# An antibody Fv on the strands of archease

The starting design is an antibody Fv that lies across several β-strands of the protein archease, with its light chain also reaching a neighbouring helix. All structures and outcomes here are computational predictions, not experimental measurements.

Target sequence: MMPAFETFEHGADVGVRGFGNTLEEAFANGAKAMFSVMVDIERVEAKDTFEIECSSYDLETLFVEWLNRLLTLAGTERVVFSEFRVHIKDYNLKALALGERFDPKRHEPSVEVKGATYSMLKVEKKNHQFMAQCVVDV

Starting design: VH: QVQLVQSGAEVKKPGSSVKVSCKASGYTLRDGEIHWVRQAPGQGLEWMGIIEPLLDKAYYNQRFKGRVTITADESTSTAYMELSSLRSEDTAVYYCARRDLELFALDYWGQGTLVTVSS VL: DIVMTQTPLSLSVTPGQPASISCRSSQSLVLGGGPFSLHWYLQKPGQSPQLLIYKASNRFSGVPDRFSGSGSGTDFTLKISRVEAEDVGVYYCMQSLRTPITFGQGTKLEIK

Co-folded model of the target and the binder:
Amino acid sequence: MMPAFETFEHGADVGVRGFGNTLEEAFANGAKAMFSVMVDIERVEAKDTFEIECSSYDLETLFVEWLNRLLTLAGTERVVFSEFRVHIKDYNLKALALGERFDPKRHEPSVEVKGATYSMLKVEKKNHQFMAQCVVDV
Amino acid sequence: QVQLVQSGAEVKKPGSSVKVSCKASGYTLRDGEIHWVRQAPGQGLEWMGIIEPLLDKAYYNQRFKGRVTITADESTSTAYMELSSLRSEDTAVYYCARRDLELFALDYWGQGTLVTVSS
Amino acid sequence: DIVMTQTPLSLSVTPGQPASISCRSSQSLVLGGGPFSLHWYLQKPGQSPQLLIYKASNRFSGVPDRFSGSGSGTDFTLKISRVEAEDVGVYYCMQSLRTPITFGQGTKLEIK
């Protein structure tokens, strides 16, 4: 049984990887991986929802856009996210990101993610399982 | 055809609880959210909370502070809203409505359930 | 919380004449560089609310083309080009950008 997400070392930066039975689950779990780098997501309550919409030219560039839109929203609203509901049609993504206002004492911050990159970027399907990954700058 | 059918009107005493059901048809319950909205007589619409069936999680308006519980049963395609410690100001029509993630709007609404709280 | 303010709260219109309802939000409703998370509903007497306009300007399926929505940022407008008797009821704007989901106070439209 595959984990929902994982991280991996990539030089001074961090790789993030999401898995799922659907493409949407893999994208959602890739986002969980990214936020798990920054905070203890088990301590983040999913009590507020935020709408996100973005698009790109293929699934791989869509994944990078998805992660970067989340980083922008988190910074602008001063929130952290722990749960995601994702819909993808063609190369258009619509989602709810769920979390709460950032609390440095309770959320146990670690490193800042400055952006998602195209390094190690891959979105693939094997044996009815989806995986989405890339390197995020820390 | 998407349809939300709610349970019938109820008369309740202060301090008791009410549980309203919302049966969904014409779509797969896990493909959308069910929101609960109430409307006191002659008043506007007040959002109470949501159930996200895919995640089996519910989120609430803090104004209700633990008095509301929202659940869903995918096997029967039914969502439920339970409001406890009822007060006279809880007299209202209670609606369920679906949020479509393509539109982000509440596109289909149930017929409403009148809950009257009186001694 | 995002506060939604509607004006006017009541509107009396001669059949065939236009009507305009304003909705203002306490903060921008933009969806990350895209559309606006602002929706319009009509609640006819004795009925549940029904969706008219989603994402500020898109007419929901089956809604007559005399209904149109416009606006951006924090200021939005619903227009009815020619009011008909069936348009009576209370109109609500709603934001869904983030919880708690909030509605305007409602605008009651009557035929004079």
């Amino acid at each position: 049984m595959m984990p929902a997400f994982e991280t991996f070392e990539h030089g001074a930066d961090v790789g993030v990887r999401g898995f799922g039975n659907t493409l949407e689950e893999a994208f959602a779990n890739g986002a969980k991986a990214m936020f798990s780098v920054m905070v203890d997501i088990e301590r983040v309550e999913a009590k507020d929802t935020f709408e996100i919409e973005c698009s790109s030219y293929d699934l791989e560039t869509l994944f990078v856009e998805w992660l970067n839109r989340l980083l922008t929203l988190a910074g602008t609203e001063r929130v952290v996210f722990s749960e995601f509901r994702v819909h993808i049609k063609d190369y258009n993504l619509k989602a709810l990101a769920l979390g709460e206002r950032f609390d440095p004492k309770r959320h146990e911050p670690s490193v800042e993610v400055k952006g998602a990159t195209y390094s190690m970027l891959k979105v693939e399907k094997k044996n009815h399982q989806f995986m989405a990954q890339c390197v995020v700058d820390v | 055809q998407v349809q939300l059918v709610q349970s019938g009107a109820e008369v309740k005493k202060p301090g008791s609880s009410v549980k309203v059901s919302c049966k969904a048809s014409g779509y797969t319950l896990r493909d959308g959210e069910i929101h609960w909205v109430r409307q006191a007589p002659g008043q506007g619409l007040e959002w109470m909370g949501i159930i996200e069936p895919l995640l089996d999680k519910a989120y609430y308006n803090q104004r209700f502070k633990g008095r509301v519980t929202i659940t869903a049963d995918e096997s029967t395609s039914t969502a439920y809203m339970e409001l406890s410690s009822l007060r006279s100001e809880d007299t209202a029509v209670y609606y369920c409505a679906r949020r479509d993630l393509e539109l982000f709007a509440l596109d289909y609404w149930g017929q409403g359930t009148l809950v009257t709280v009186s001694s | 919380d995002i506060v939604m303010t509607q004006t006017p709260l009541s509107l009396s219109v001669t059949p065939g004449q236009p009507a305009s309802i304003s909705c203002r939000s306490s903060q921008s409703l933009v969806l990350g560089g895209g559309p606006f998370s602002l929706h319009w509903y009509l609640q006819k007497p004795g009925q549940s609310p029904q969706l008219l306009i989603y994402k500020a300007s898109n007419r929901f399926s089956g809604v007559p083309d005399r209904f149109s929505g416009s606006g951006s940022g924090t200021d939005f407008t619903l227009k009815i080009s020619r009011v008909e008797a069936e348009d009576v009821g209370v109109y609500y704007c709603m934001q869904s950008l983030r919880t708690p989901i909030t509605f305007g106070q409602g605008t009651k439209l009557e035929i004079k």

Binder residues carry HC or LC, for heavy or light chain, and all others belong to archease. Numbering runs sequentially along each chain and follows no antibody scheme.

The heavy chain covers Leu96 and Leu98 and forms salt bridges with Glu83, Arg85 and Lys94. The light chain's CDR-L3 loop pairs backbone to backbone with Thr49 and Glu51. Both chains converge on Glu51, which takes a salt bridge from HC Arg99 and hydrogen bonds from LC Ser37 and LC Ser96. Each variant is made from, and compared with, the best design so far, called the parent.

## Around Arg85 and Glu51

The first substitution, HC Glu52 to Asp, shortens a side chain that lies against Arg85 and forms a salt bridge with it. The variant scores above the starting design and becomes the parent. Aspartate keeps the bridge without the packing, while HC Asp31 loses a backbone hydrogen bond to Arg85. With fewer rotatable bonds, the shorter acid may hold the charge pair at a lower cost in flexibility.

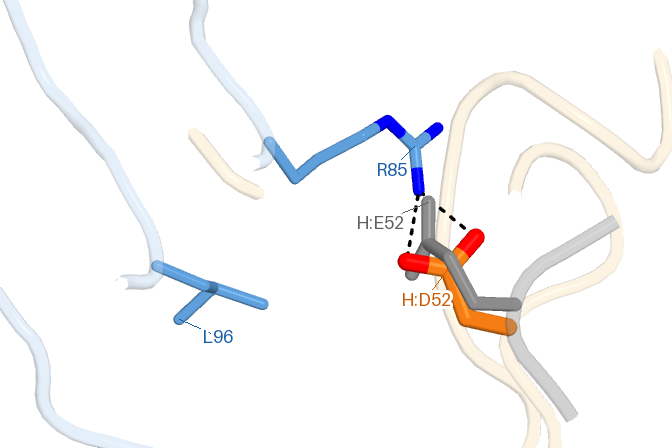
HC Glu52 to Asp, with the old side chain in gray, the new one in orange, and target Arg85 and Leu96 in blue. The close-ups each come from a single predicted structure, whose polar contacts are dashed; the description keeps to bonds found in a majority of the models.

Next, HC Gly32 to Ala is combined with HC Phe104 to Leu. The glycine only grazes Arg85, whereas the phenylalanine rests against Glu51 and Lys94. By the model, this variant is far less likely to bind. It cannot be placed reliably on the target, and this pair alone does not show which substitution matters.

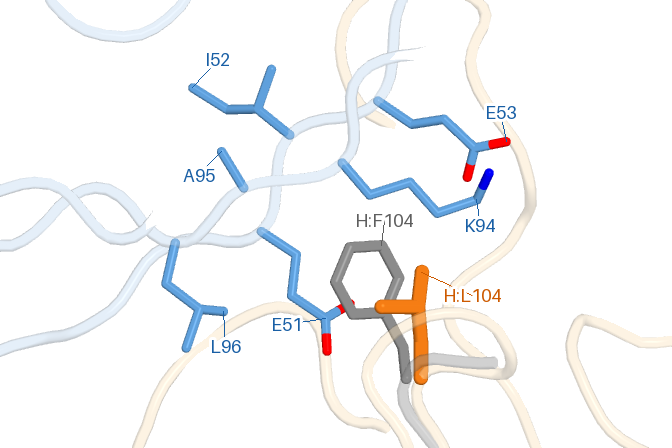
HC Phe104 to Leu in the double variant, overlaid on the parent's pose near target Glu51 and Lys94.

HC Phe104 to Leu is then made alone, taking the ring away from Glu51 and Lys94. It is predicted to be very harmful, again leaving no dependable pose. The leucine thus suffices to account for the previous result, and the alanine's effect stays unknown. A broad, flat ring probably covers the carbon stems of these charged side chains better than leucine can.

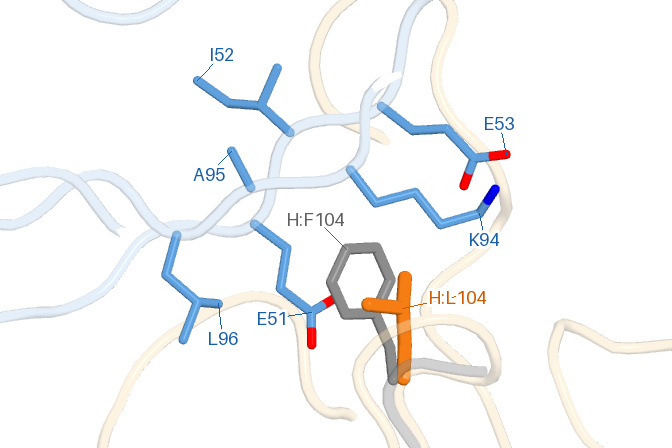
HC Phe104 to Leu alone, overlaid on the parent's pose near target Glu51, Glu53, Lys94 and Leu96.

Another variant pairs HC Asp31 to Ile, at the fringe of Arg85, with LC Ser37 to Asp, which replaces a hydrogen-bond partner of Glu51. It scores far below the parent, and its placement is uncertain. A plausible cause is that aspartate confronts Glu51 with a like charge in place of a hydroxyl, although the isoleucine may contribute.

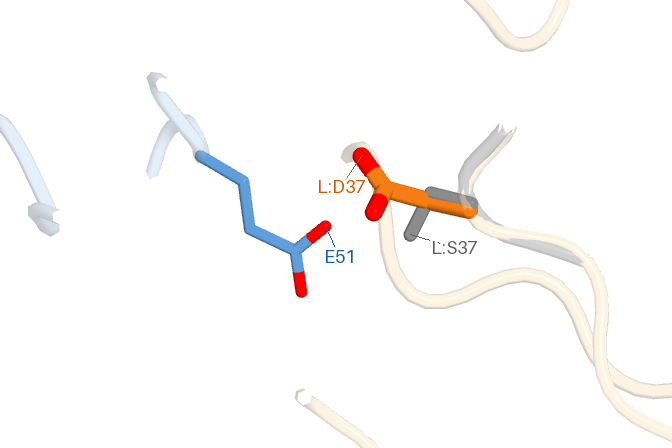
LC Ser37 to Asp, overlaid on the parent's pose beside target Glu51.

HC Leu101 to Ala trims a side chain lying on Arg85 and Leu96, while LC Ser96 to Arg enlarges one that hydrogen-bonds to Glu51. Together they are predicted to destabilize the complex severely, and no trustworthy pose emerges. Alanine may leave a gap, and arginine, despite its complementary charge, may not fit where serine does.

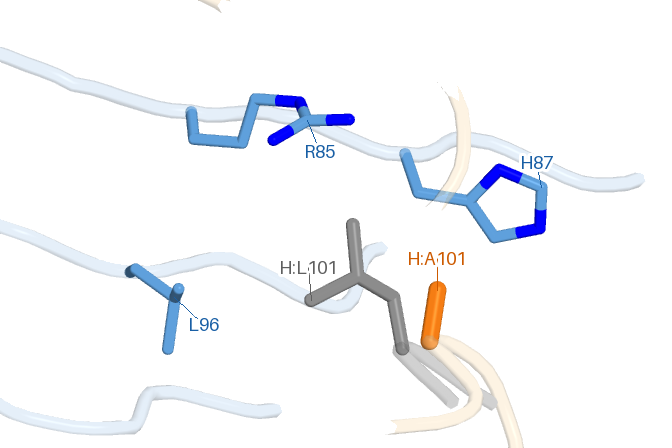
HC Leu101 to Ala, overlaid on the parent's pose with target Arg85, His87 and Leu96.

## The helix and the surface around Thr49 and Leu98

LC Leu97 to Phe alters a residue that meets the target through a backbone hydrogen bond with Glu51. The substitution is predicted to stabilize the complex and is carried forward. The bond persists, and the ring now reaches Leu73 and Glu77 on the helix. Nearby, LC Gln27 gains a hydrogen bond to Glu77 and LC Leu31 settles against Glu53. The benefit probably comes from covering more surface without disturbing the backbone pairing.

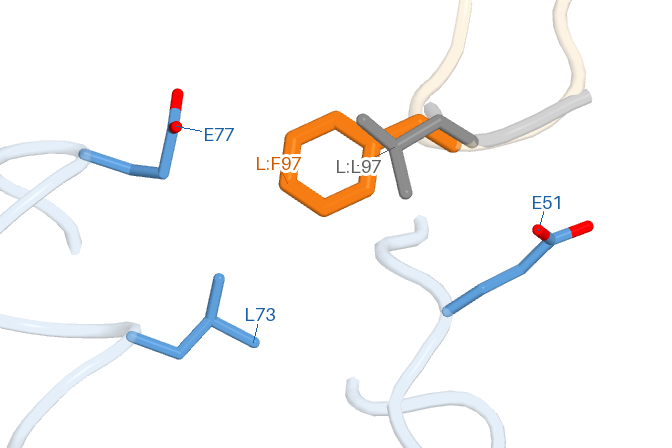
LC Leu97 to Phe, with target Glu51, Leu73 and Glu77.

Two aromatic rings enter with HC Leu55 to Phe and LC Gly33 to Tyr. In the parent, the leucine touches Arg85 and Leu98, and the glycine just brushes Arg69. The variant scores far below that parent. Tyrosine lies against Arg69 and hydrogen-bonds to it and to Glu65, but phenylalanine loses Leu98, HC Leu101 leaves Arg85, and the salt bridge from HC Glu102 to Lys94 breaks. The added bulk seems to gain peripheral contacts at the expense of central ones.

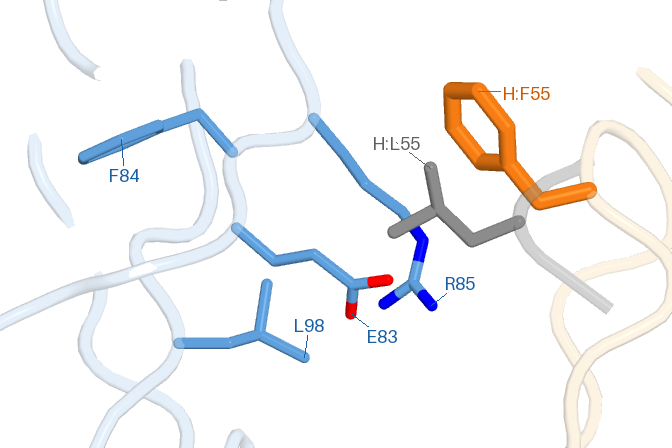
HC Leu55 to Phe, with target Glu83, Phe84, Arg85 and Leu98.

HC Arg30 to Gln comes with LC Thr99 to Asp. The arginine makes a backbone hydrogen bond to Arg85; the threonine nestles against Thr49 and bonds to its backbone through both main chain and hydroxyl. The pair is predicted to be strongly harmful. With no reliable structure to inspect, loss of the threonine's hydroxyl donor is only a candidate explanation.

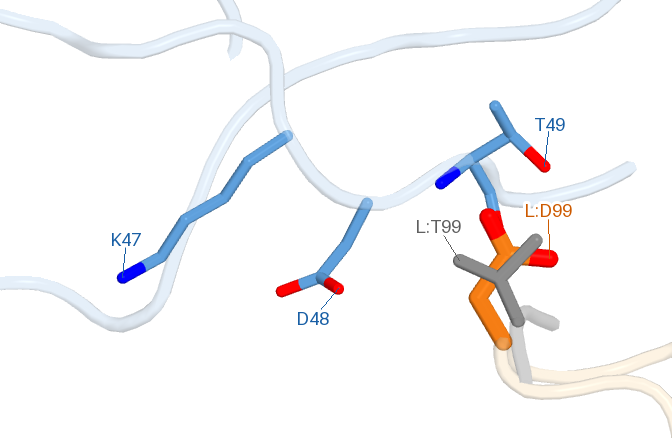
LC Thr99 to Asp, overlaid on the parent's pose near target Lys47, Asp48 and Thr49.

HC Tyr59 to Arg replaces a ring spread over Ala46, Lys47, Thr49 and Leu98, and LC Pro35 to Thr changes a residue resting on Glu53. This variant is more likely to bind, by the model, and becomes the parent. Arginine stays against Lys47 and Leu98 and hydrogen-bonds to Thr49, while threonine hydrogen-bonds to Glu53. HC Lys57 trades its bridge to Glu83 for contact with Leu98, and LC Phe97 loses touch with Glu77. The new hydrogen bonds may explain the gain, though neither substitution is tested alone.

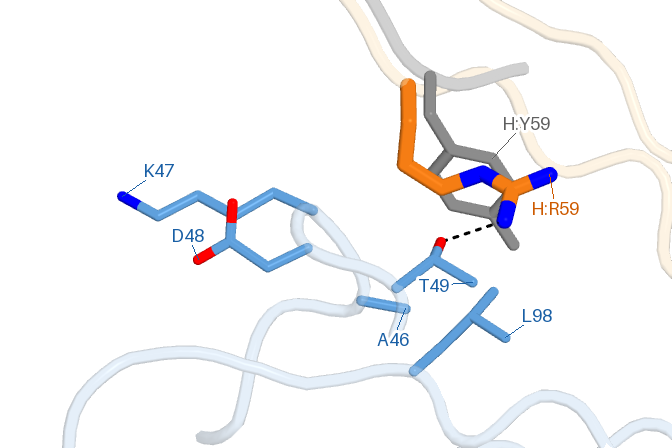
HC Tyr59 to Arg, with target Ala46, Lys47, Thr49 and Leu98.

LC Thr99 to His, made singly, returns to the residue fitted against Thr49. A large destabilization of the complex is predicted. Histidine preserves the main-chain pairing and the packing but loses the side-chain hydrogen bond to the Thr49 backbone, and LC Gln27 lets go of Glu77. The site appears to need a small donor with threonine's reach.

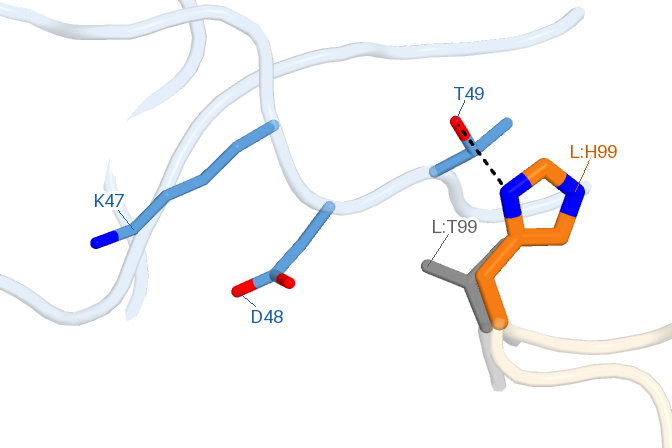
LC Thr99 to His, with target Lys47, Asp48 and Thr49.

## The heavy-chain loops over Arg85

HC Leu54 to Tyr puts a ring where leucine leans on Arg85. It is predicted to be harmless but no real help, so the parent stays. Tyrosine maintains that contact and adds a hydrogen bond to Glu25, which may be worth little more than the bonds to water it replaces.

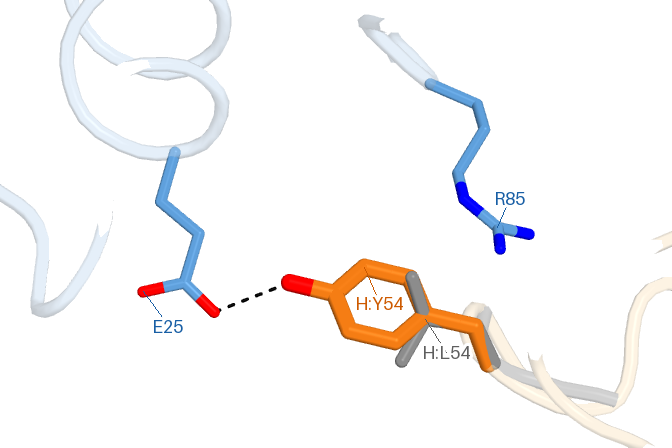
HC Leu54 to Tyr, with target Glu25 and Arg85.

Within CDR-H3, HC Arg99 to Leu is joined by HC Leu101 to Phe. The arginine forms the salt bridge with Glu51, and the original leucine covers Arg85 and Leu96. The model finds this variant much less likely to bind and gives it no settled pose. Glu51 would lose its countercharge and the ring could crowd the strands, but the two effects cannot be separated.

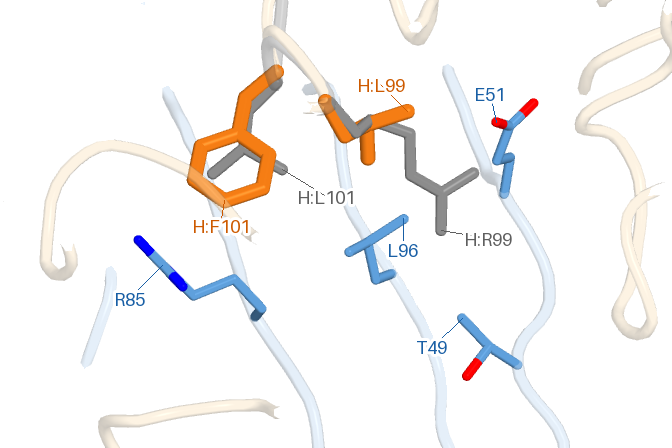
HC Arg99 to Leu and HC Leu101 to Phe, overlaid on the parent's pose with target Thr49, Glu51, Arg85 and Leu96.

## Along the strand from Lys47 to Glu53

LC Gly32 to Tyr is tried with LC Phe97 to His. The glycine scarcely reaches Glu53 and Arg69, while the phenylalanine now sits against Phe50 and Leu73 and pairs with the Glu51 backbone. The variant scores below the parent. Tyrosine spreads over Glu53, Cys54, Ser55 and Arg69 and bonds to the Ser55 backbone, but histidine retains only the backbone pairing. Losing the hydrophobic contact, along with the bond from LC Gln27 to Glu77, may outweigh what tyrosine adds.

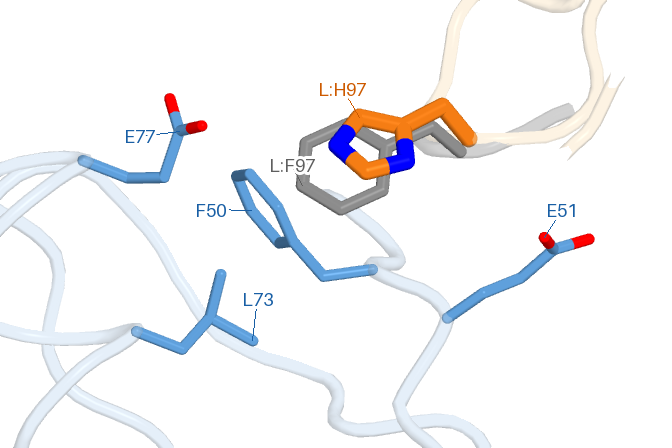
LC Phe97 to His, with target Phe50, Glu51, Leu73 and Glu77.

LC Phe97 to Trp enlarges the ring on Phe50 and Leu73, and is accompanied by HC Phe104 to Leu over Glu51 and Lys94. The combination is predicted to be very harmful. Tryptophan touches Phe50 and Glu77 but misses Leu73, and leucine meets Glu51 and Glu53 but misses Lys94. Since this leucine is already damaging alone, it is the likelier cause, and the value of tryptophan remains open.

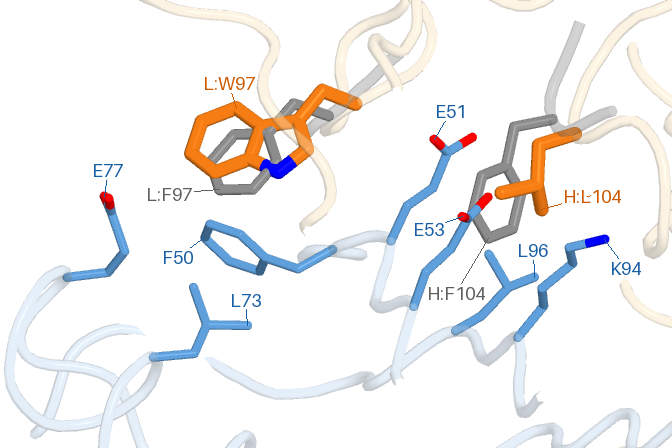
LC Phe97 to Trp and HC Phe104 to Leu, with target Phe50, Glu51, Glu53, Leu73, Glu77 and Lys94.

LC Thr35 to His exchanges a hydrogen-bond partner of Glu53 for a larger polar residue. The variant scores about level with the parent and is not kept. Histidine makes a hydrogen bond to Glu53 too and lies against it, while LC Leu31 gains a backbone pairing there. Either donor seems adequate, and the extra contacts bring no evident benefit.

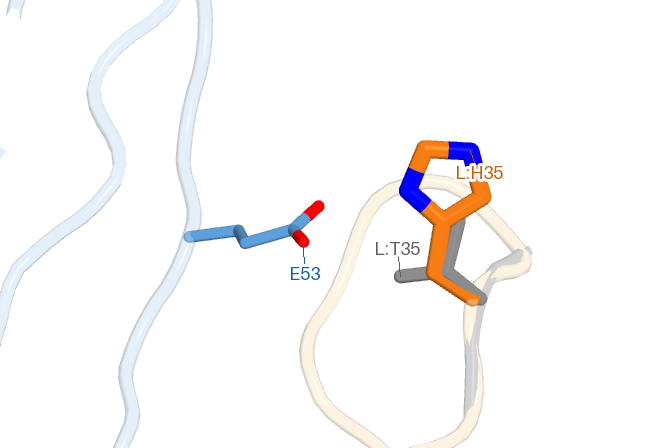
LC Thr35 to His, beside target Glu53.

LC Leu31 to Ile moves the branch point of a residue that lies over Glu51 and Glu53 and makes a backbone hydrogen bond to Arg69. The predicted effect is neutral, leaving the parent unchanged. Isoleucine covers the same glutamates, its backbone bonds to Glu53 in place of Arg69, and LC Phe97 regains Glu77. Similar aliphatic bulk apparently does a similar job.

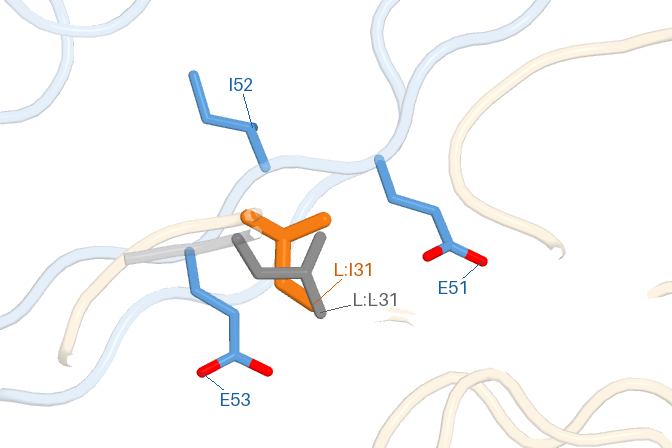
LC Leu31 to Ile, with target Glu51, Ile52 and Glu53.

LC Leu31 to Gly removes that side chain from Glu51 and Glu53, while LC Thr99 to Tyr enlarges the partner of Thr49. These substitutions are predicted to destabilize the complex greatly. The binder shifts: glycine pairs with the Glu51 backbone, and tyrosine pairs with Lys47 instead of Thr49 and lies on Lys47 and Leu98. HC Glu33 loses Leu96, and HC Leu55 and HC Lys57 lose Leu98. The altered pairing probably pulls the heavy chain off its hydrophobic footing, though either substitution could be responsible.

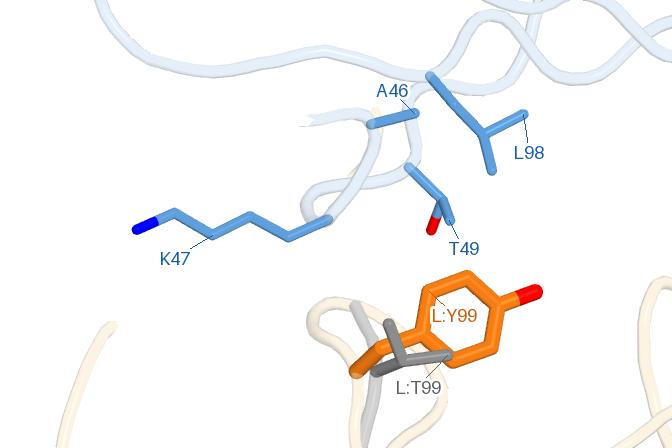
LC Thr99 to Tyr, with the parent overlaid on the variant's pose near target Ala46, Lys47, Thr49 and Leu98.

## The whole interface

The best design of the series carries HC Glu52 to Asp, HC Tyr59 to Arg, LC Pro35 to Thr and LC Leu97 to Phe. It scores far above the starting design, and its interface is modelled with confidence.

Final design: VH: QVQLVQSGAEVKKPGSSVKVSCKASGYTLRDGEIHWVRQAPGQGLEWMGIIDPLLDKARYNQRFKGRVTITADESTSTAYMELSSLRSEDTAVYYCARRDLELFALDYWGQGTLVTVSS VL: DIVMTQTPLSLSVTPGQPASISCRSSQSLVLGGGTFSLHWYLQKPGQSPQLLIYKASNRFSGVPDRFSGSGSGTDFTLKISRVEAEDVGVYYCMQSFRTPITFGQGTKLEIK

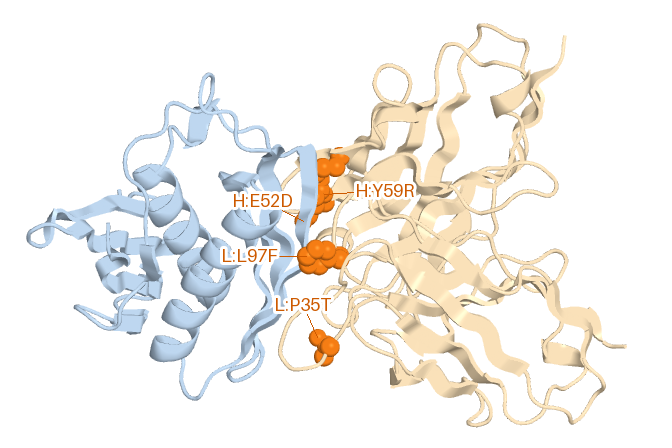
The final complex, with archease in pale blue, the binder in pale orange and the side chains that differ from the start as orange spheres.

The predictions favor a binder that pairs its backbone with Thr49 and Glu51 and supports that pairing with closely fitted side chains. Single substitutions give the clearest preferences: threonine at LC 99 to bond to the Thr49 backbone, phenylalanine at LC 97 against Phe50 and Leu73, an aromatic ring at HC 104 over Glu51 and Lys94, and a short acid at HC 52 facing Arg85.

Paired substitutions suggest, less directly, keeping a positive charge at HC 99 and small hydroxyls at LC 37 and LC 96 around Glu51, with leucines at HC 55 and HC 101 over Leu98 and Leu96. They also support arginine at HC 59 and a hydrogen-bond donor at LC 35, where histidine serves as well as threonine. There is similar latitude for tyrosine at HC 54 and isoleucine at LC 31.

The changes to avoid, by the model, are those that put an acid beside Glu51, remove the hydrophobic rings, or disturb the pairing at Thr49. Extra contacts from bulky residues at the rim are not predicted to make up for losses at the centre.